Student: What is the target?

Tutor: It is an internal head protein, or possibly one domain of it. The site is mostly helical, taking in a stretch near the start of the chain and a later one rich in small polar residues and valines.

Student: Here is the target sequence: MKFKEFLAEASSDVKAAAISAMEAGKYSYKDTSDESRFQFARDMKELGFRGNDVTNAWKSMVVTGEIFTKPKPGTAKP

And here is the starting antibody Fv: VH: EVQLLESGGGLVQPGGSLRLSCAASGFTLNKHYMSWVRQAPGKGLEWVSAIFHLDGETYYADSVKGRFTISRDNSKNTLYLQMNSLRAEDTAVYYCARLFYSRPPSRHLWGRGTLVTVSS VL: QSVLTQPPSVSAAPGQKVTISCSGSSSIIGNNFLSWYQQLPGTAPKLLIYDDSNRASGIPDRFSGSKSGTSATLGITGLQTGDEADYYCGTFDDDLFRTVFGGGTKLTVL

Predicted starting complex, target first:
């Protein structure tokens, strides 16, 4: 396994779960402030993630704009 | 106008140093992930370095680690690349870039480039 | 070599269509933010396509982006001599926290 693929699986699991939850309308973030970062960390803890993998996911999602993923039509939760 | 404007390139001997500058206008530089990307004559694009705006952490391609230092001066809205121990293979046009910007209308922005020639 | 693989060159006559591929690992190609850039001779790169398939402002609809499996594709129809350029794919590598580019493809319009 390449070094890159090993690290991707660790932080990419957090990112995949976060994006799925955001597309379902469960979480959203208004900006990249410390308040939003702390809220992201709390939300990821609710999903069972913590530590450096959460920090790395936050940072990459800020760079790519994925932190602002919108809910998908027909995926709204009850 | 949203622009990036590089300067500081030139001719330098191997082992020498240069500092490149990139003046940003129309947006606040420290709100974005900023990169240096270079292109050797007749070659493709190569990512060189970046700075993550929220924590100031810096990243480097293996080919430049220990020789190049990215920095910024937020009061001047300017990104820098300090290049030390220059080698012939560092000869390239150096671009300042704001890539993968998440907010419209300017998602990706490239500067005009500045030429660095390292000639023995 | 590049993490993203492109053919070194492609060519076609004016008015025809070409495609330019960009191949990589499933994790790098499977993201939703792959971009295509055009670089005309002597100029800086210009954004053509962002987020896999969205045209940048001012880009005509004869340029298109698509993605399937481990490959992304830039399509150009109605080729013009002014389309002669180098074309690069690029994306963000989450693990290395950096932008990665394909090796570039030279398009010749004959």
């Amino acid at each position: 396994m390449k070094f890159k693929e090993f690290l991707a699986e660790a932080s990419s699991d957090v990112k995949a779960a976060a994006i799925s939850a955001m597309e379902a309308g469960k979480y959203s973030y208004k900006d990249t402030s410390d308040e939003s970062r702390f809220q992201f960390a709390r939300d990821m803890k609710e999903l069972g993630f913590r530590g450096n993998d959460v920090t790395n996911a936050w940072k990459s999602m800020v760079v790519t704009g994925e932190i602002f993923t919108k809910p998908k039509p027909g995926t709204a939760k009850p | 106008e949203v622009q990036l404007l590089e300067s500081g390139g030139g001719l330098v001997q191997p082992g020498g140093s240069l500092r490149l500058s990139c003046a940003a206008s129309g947006f606040t530089l420290n709100k974005h992930y900023m990169s240096w990307v270079r292109q050797a004559p007749g070659k493709g694009l190569e990512w060189v370095s970046a700075i993550f705006h929220l924590d100031g952490e810096t990243y480097y391609a293996d080919s430049v680690k220990g020789r190049f230092t990215i920095s910024r001066d937020n009061s001047k809205n300017t990104l820098y690349l300090q290049m030390n121990s220059l080698r012939a293979e560092d000869t390239a046009v150096y671009y300042c870039a704001r890539l993968f910007y998440s907010r419209p209308p300017s998602r990706h922005l490239w500067g005009r480039g500045t030429l660095v020639t390292v000639s023995s | 070599q590049s993490v993203l693989t492109q053919p070194p060159s492609v060519s076609a006559a004016p008015g025809q269509k070409v495609t330019i591929s960009c191949s990589g690992s499933s994790s790098i190609i499977g993201n939703n933010f792959l971009s295509w850039y055009q670089q005309l001779p002597g100029t800086a790169p210009k954004l053509l396509i962002y987020d896999d398939s969205n045209r940048a402002s001012g880009i005509p609809d004869r340029f298109s982006g698509s993605k399937s499996g481990t490959s992304a594709t830039l399509g150009i129809t109605g080729l013009q001599t002014g389309d002669e350029a180098d074309y690069y794919c690029g994306t963000f590598d989450d693990d290395l926290f950096r932008t990665v580019f394909g090796g570039g493809t030279k398009l010749t319009v004959l």

Tutor: Numbering runs sequentially along each chain. Heavy-chain and light-chain residues are the antibody's, and the residues they contact are the target's. All structures and binding effects here are computed, not measured.

Student: Take heavy-chain Tyr33→Arg/light-chain Phe33→Asn. The tyrosine rests on target Val63, the phenylalanine on Thr64 and Glu66. Does this variant match, exceed or trail the start?

Tutor: Its predicted binding falls far short, with no reliable pose. Replacing rings with polar groups probably costs nonpolar contact, though either change could be responsible.

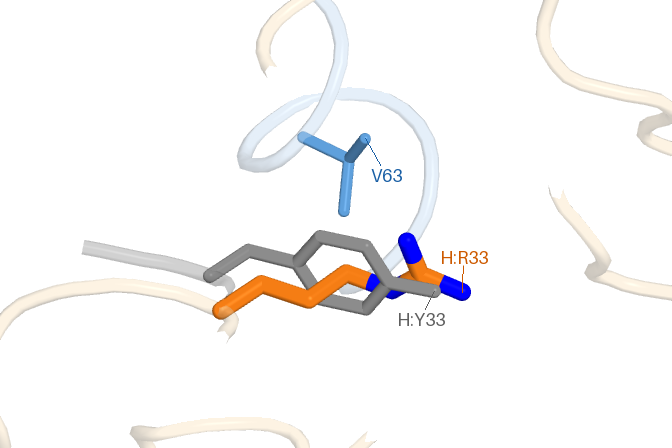
Heavy-chain Tyr33→Arg beside target Val63, with the old side chain gray, the new one orange and target residues blue. The close-ups each come from a single predicted structure, whose polar contacts are dashed; the text goes by what most predictions agree on, which may be fewer bonds.

Student: Would heavy-chain Asp55→Ser/light-chain Phe33→Trp bind any differently? Asp55 forms a salt bridge with Lys59, and Phe33 lies against Thr64 and Glu66.

Tutor: Yes, far more weakly in the prediction, with no dependable placement. Serine gives up the charge pairing, and tryptophan may be too bulky.

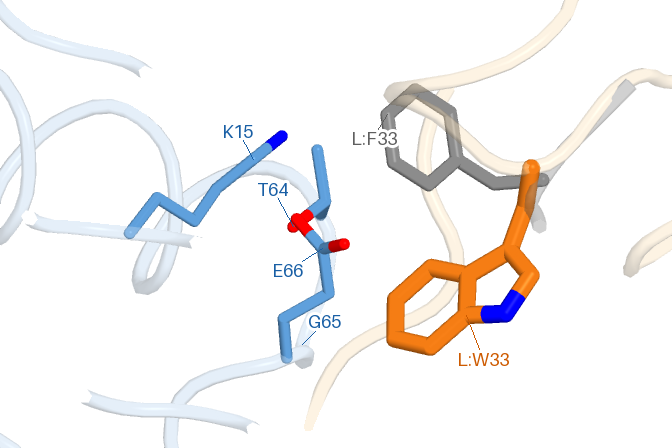
Light-chain Phe33→Trp, laid onto the earlier pose, with target Lys15, Thr64, Gly65 and Glu66.

Student: How does heavy-chain Ser102→Asn/light-chain Asp93→Glu look? Ser102 grazes Gly65 and Phe68, while Asp93 has no consistent partner.

Tutor: Unremarkable, with modelled binding about unchanged. Neither new residue holds a contact, so both probably lie at the margins, although light-chain Asp95 stops packing on Ala8. The start remains the working design.

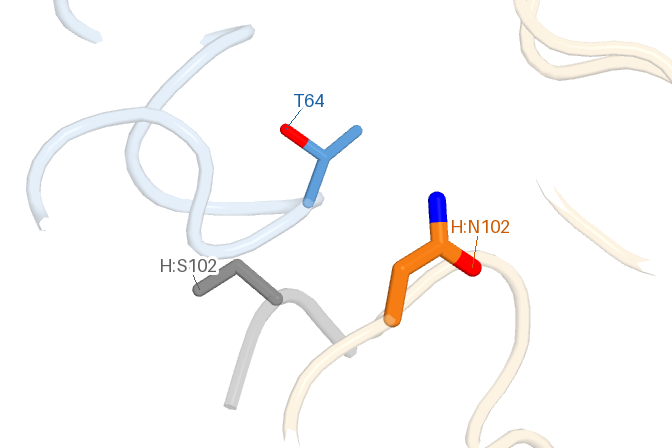
Heavy-chain Ser102→Asn near target Thr64, with the old binder laid onto the new pose.

Student: Light-chain Phe97 sits against Lys59, Ser60 and Val63. Is Phe97→Asp worth synthesizing for tighter binding?

Tutor: No, it is predicted to bind far worse, and no convincing pose emerges. Despite the nearby lysine, this spot seems to need nonpolar surface, and burying a carboxylate is costly.

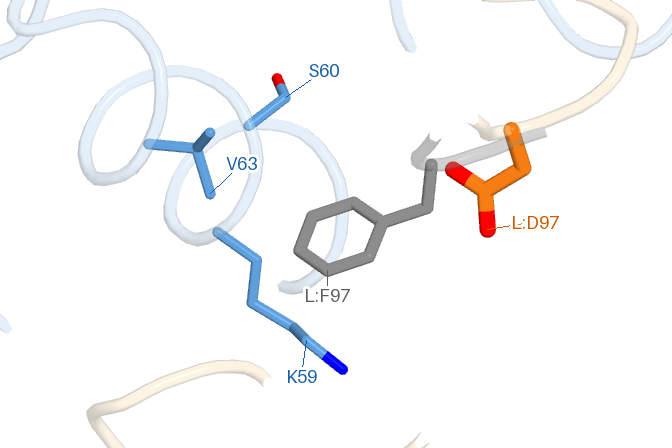
Light-chain Phe97→Asp, laid onto the earlier pose, with target Lys59, Ser60 and Val63.

Student: Where does light-chain Phe33→Pro/Asp94→Thr stand against the working design? Phe33 touches Thr64 and Glu66. Asp94 packs on Ser60 and Lys15, forming a salt bridge with the lysine, but lies near the like-charged Glu66.

Tutor: It exceeds it in predicted binding and becomes the working design. Proline keeps both contacts. Threonine packs on Ser11, Lys15 and Ser60, hydrogen-bonding to Lys15 and, through backbone, to Ser60. Light-chain Asp95 and heavy-chain Ser102 gain backbone-directed hydrogen bonds to Ser12 and Thr64, respectively. Relieved repulsion or a stiffer loop may help, but the changes share the credit.

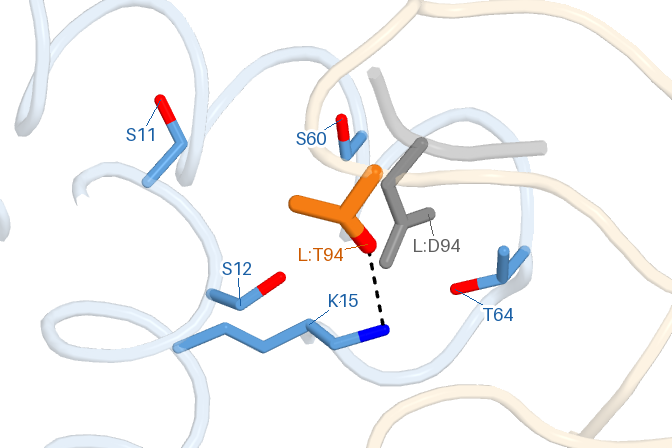
Light-chain Asp94→Thr with target Ser11, Ser12, Lys15, Ser60 and Thr64.

Student: Heavy-chain Arg103 now only brushes Thr64, Gly65, Glu66 and Thr69. Would Arg103→Lys make a difference?

Tutor: Yes, modelled binding weakens. Lysine brushes just Gly65, and light-chain Thr94 loses its Lys15 contacts and backbone bond to Ser60. Arginine's longer reach may steady the whole pose.

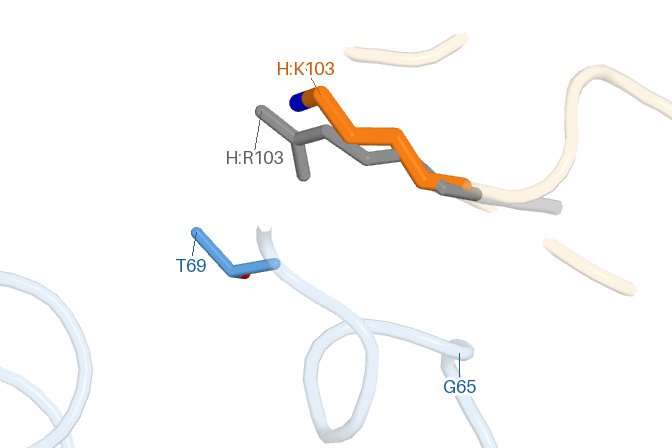
Heavy-chain Arg103→Lys with target Gly65 and Thr69.

Student: What about heavy-chain Tyr33→Asp/Phe52→Tyr? Tyr33 covers Val63, and Phe52 lies across Lys59, Val62 and Val63.

Tutor: Poor: predicted binding drops steeply, and the pose is uncertain. Both changes bring polar groups toward the valines, which probably suits them badly.

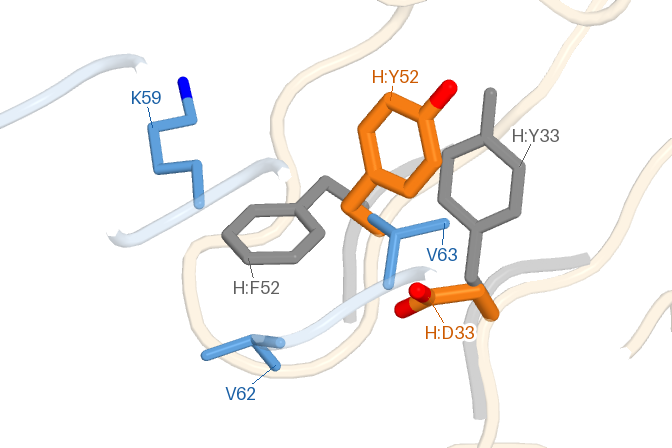
Heavy-chain Tyr33→Asp/Phe52→Tyr, laid onto the earlier pose, with target Lys59, Val62 and Val63.

Student: Is heavy-chain Phe52→Leu/Leu99→Phe worth making? Phe52 has those same partners, and Leu99 has no stable target contact.

Tutor: No, it is expected to bind far worse, again without a trustworthy pose. Leucine may cover the valines less well, or the new ring may crowd the antibody's own loops.

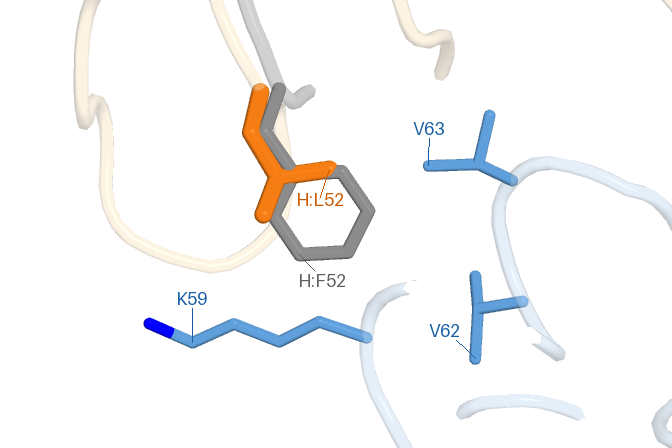
Heavy-chain Phe52→Leu with target Lys59, Val62 and Val63.

Student: Does heavy-chain Tyr33→Ile, at the Val63 contact, retain, exceed or fall short of the working design's binding?

Tutor: It falls far short in the prediction, with no settled pose. This change stands alone, so nonpolar character is apparently not enough. Tyrosine's flat shape or its hydroxyl probably matters.

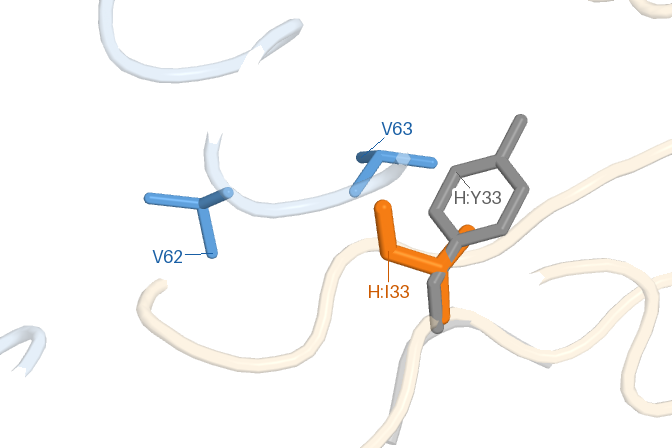
Heavy-chain Tyr33→Ile, laid onto the earlier pose, with target Val62 and Val63.

Student: Would heavy-chain Asp55→Glu/Tyr101→Phe alter binding? Asp55 pairs with Lys59, and Tyr101 leans on Thr64.

Tutor: Yes, computed binding is far weaker. Glu55 finds no lasting partner, and Phe101 hardly reaches Thr64. Heavy-chain Phe100 gains Val63, but heavy-chain Leu54 leaves Val62, heavy-chain Tyr59 loses its bond to Lys59, and light-chain Thr94 leaves Ser11. The longer acid or the missing hydroxyl may shift the fit.

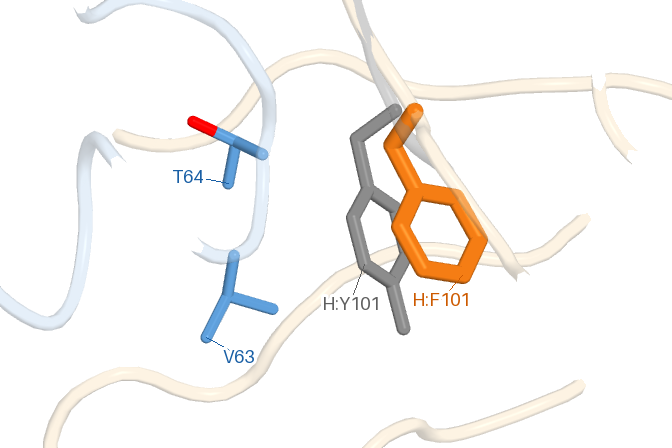
Heavy-chain Tyr101→Phe with target Val63 and Thr64.

Student: Light-chain Phe92 nestles against Ser60, Val63 and Thr64. How does Phe92→Tyr look?

Tutor: Poor, with a large predicted loss. The ring keeps its partners, and heavy-chain Ser102 gains a bond to Thr64's backbone. Light-chain Thr94 loses Lys15 and trades its backbone bond to Ser60 for another hydrogen bond there. The hydroxyl may be hard to accommodate, but these contacts hardly explain so large a drop.

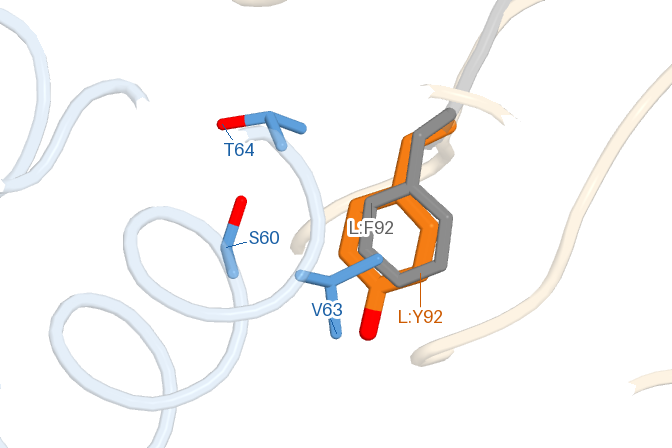
Light-chain Phe92→Tyr with target Ser60, Val63 and Thr64.

Student: Should I synthesize light-chain Asp95→Ser/Phe97→Leu? Asp95 packs on Ala8 and Glu9 and hydrogen-bonds to Ser11 and Ser12. Phe97 touches Lys59, Ser60 and Val63.

Tutor: Likely yes: predicted binding improves, and this becomes the working design. Ser95 only skims Ser11 and Asn56, while Leu97 keeps Lys59 and Ser60 and exchanges Val63 for Asn56. Light-chain Thr94 again switches its bond to Ser60. Removing an acid near Glu9 may help, and leucine stays nonpolar where aspartate did not, but neither change is isolated.

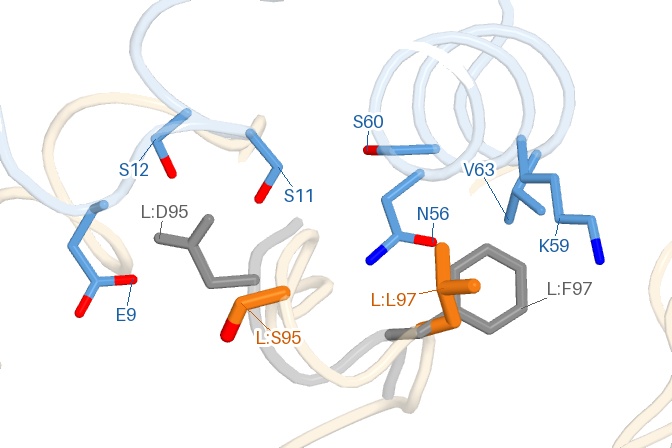
Light-chain Asp95→Ser/Phe97→Leu with target Glu9, Ser11, Ser12, Asn56, Lys59, Ser60 and Val63.

Student: Light-chain Asn32 hydrogen-bonds to Lys15. How does Asn32→Ser compare with the working design?

Tutor: It exceeds it in modelled binding and is carried forward. Serine keeps the bond, and light-chain Asn31 now packs on Lys15 and bonds to Ser12's backbone, though light-chain Thr94 loses its bond to Lys15. The smaller side chain probably lets the loop settle closer.

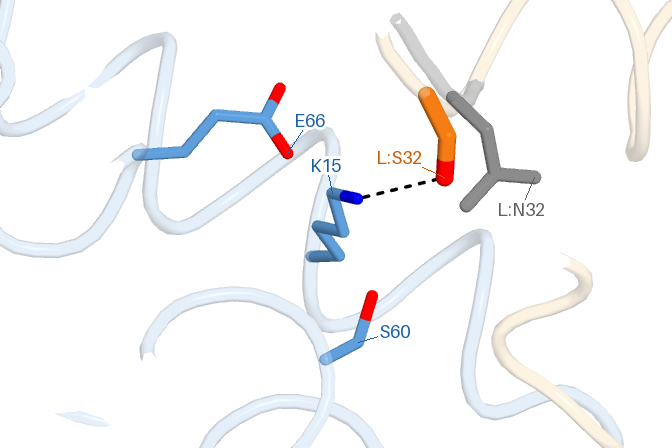
Light-chain Asn32→Ser with target Lys15, Ser60 and Glu66.

Student: Would heavy-chain Tyr33→Arg/light-chain Thr94→Phe bind differently? Tyr33 rests on Val63, while Thr94 touches Ser11 and hydrogen-bonds to Ser60.

Tutor: Yes, far more weakly by prediction, with no credible pose. Losing Tyr33 could suffice, and phenylalanine brings bulk without a hydroxyl to a polar spot.

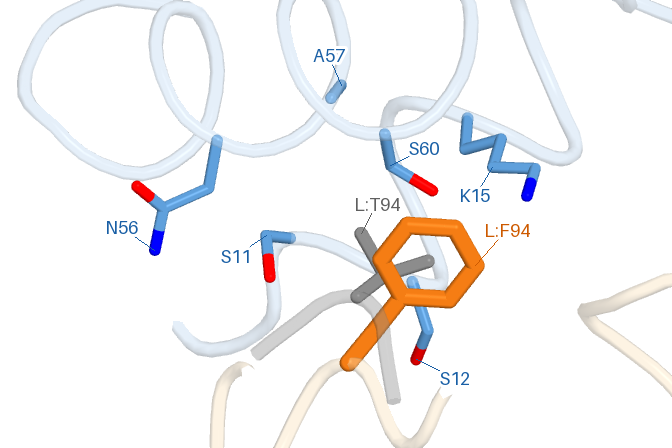
Light-chain Thr94→Phe, laid onto the earlier pose, with target Ser11, Ser12, Lys15, Asn56, Ala57 and Ser60.

Student: How does light-chain Ser32→Asp/Pro33→Phe look? Ser32 bonds to Lys15, and Pro33 sits on Thr64 and Glu66.

Tutor: Poor: expected binding falls sharply, and the placement is unreliable. Aspartate could pair with Lys15 but might also repel Glu66, and the original ring may no longer fit the altered loops.

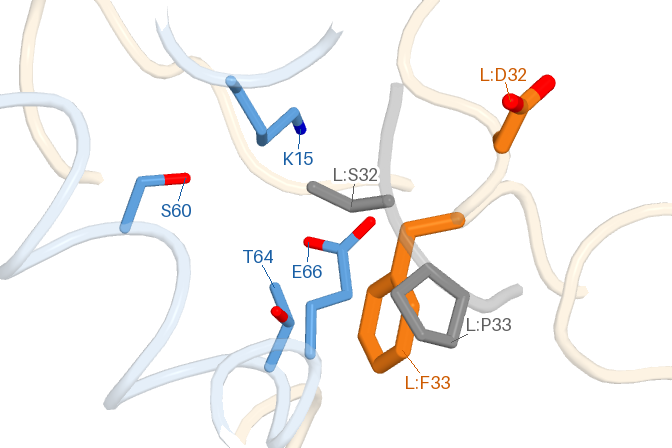
Light-chain Ser32→Asp/Pro33→Phe with target Lys15, Ser60, Thr64 and Glu66.

Student: Which design comes out best?

Tutor: The one carrying light-chain Asn32→Ser/Phe33→Pro/Asp94→Thr/Asp95→Ser/Phe97→Leu, with the heavy chain unchanged. It has a confidently modelled interface and is predicted to bind far better than the start.

Its sequence is: VH: EVQLLESGGGLVQPGGSLRLSCAASGFTLNKHYMSWVRQAPGKGLEWVSAIFHLDGETYYADSVKGRFTISRDNSKNTLYLQMNSLRAEDTAVYYCARLFYSRPPSRHLWGRGTLVTVSS VL: QSVLTQPPSVSAAPGQKVTISCSGSSSIIGNSPLSWYQQLPGTAPKLLIYDDSNRASGIPDRFSGSKSGTSATLGITGLQTGDEADYYCGTFDTSLLRTVFGGGTKLTVL

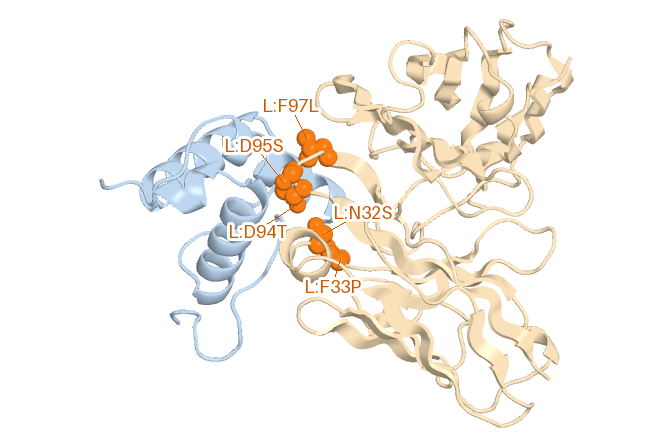
The whole final complex, with the target pale blue, the binder pale orange and side chains that differ from the start as orange spheres.

Student: So what does this target want from a binder?

Tutor: The predictions favor aromatic cover around target Val62 and Val63, from heavy-chain Tyr33 and Phe52 and light-chain Phe92, helped by heavy-chain Leu54. Target Lys59 is met by the heavy-chain acids Asp55 and Glu57 and a hydrogen bond from heavy-chain Tyr59. Heavy-chain 103 does better as arginine than as lysine.

Toward target Ser11, Lys15, Asn56 and Ser60, they favor small, neutral hydrogen-bonding residues: light-chain Ser32, Thr94 and Ser95, alongside Asn31. Compact nonpolar residues suit light-chain 33 and 97. Of the changes kept, only Ser32 is supported on its own.

They argue against replacing heavy-chain Tyr33, adding a hydroxyl at light-chain 92 or putting an acid at light-chain 97. Less certainly, since the evidence comes from paired changes, they also disfavor altering heavy-chain Phe52 or Asp55 and placing large rings at light-chain 33 or 94.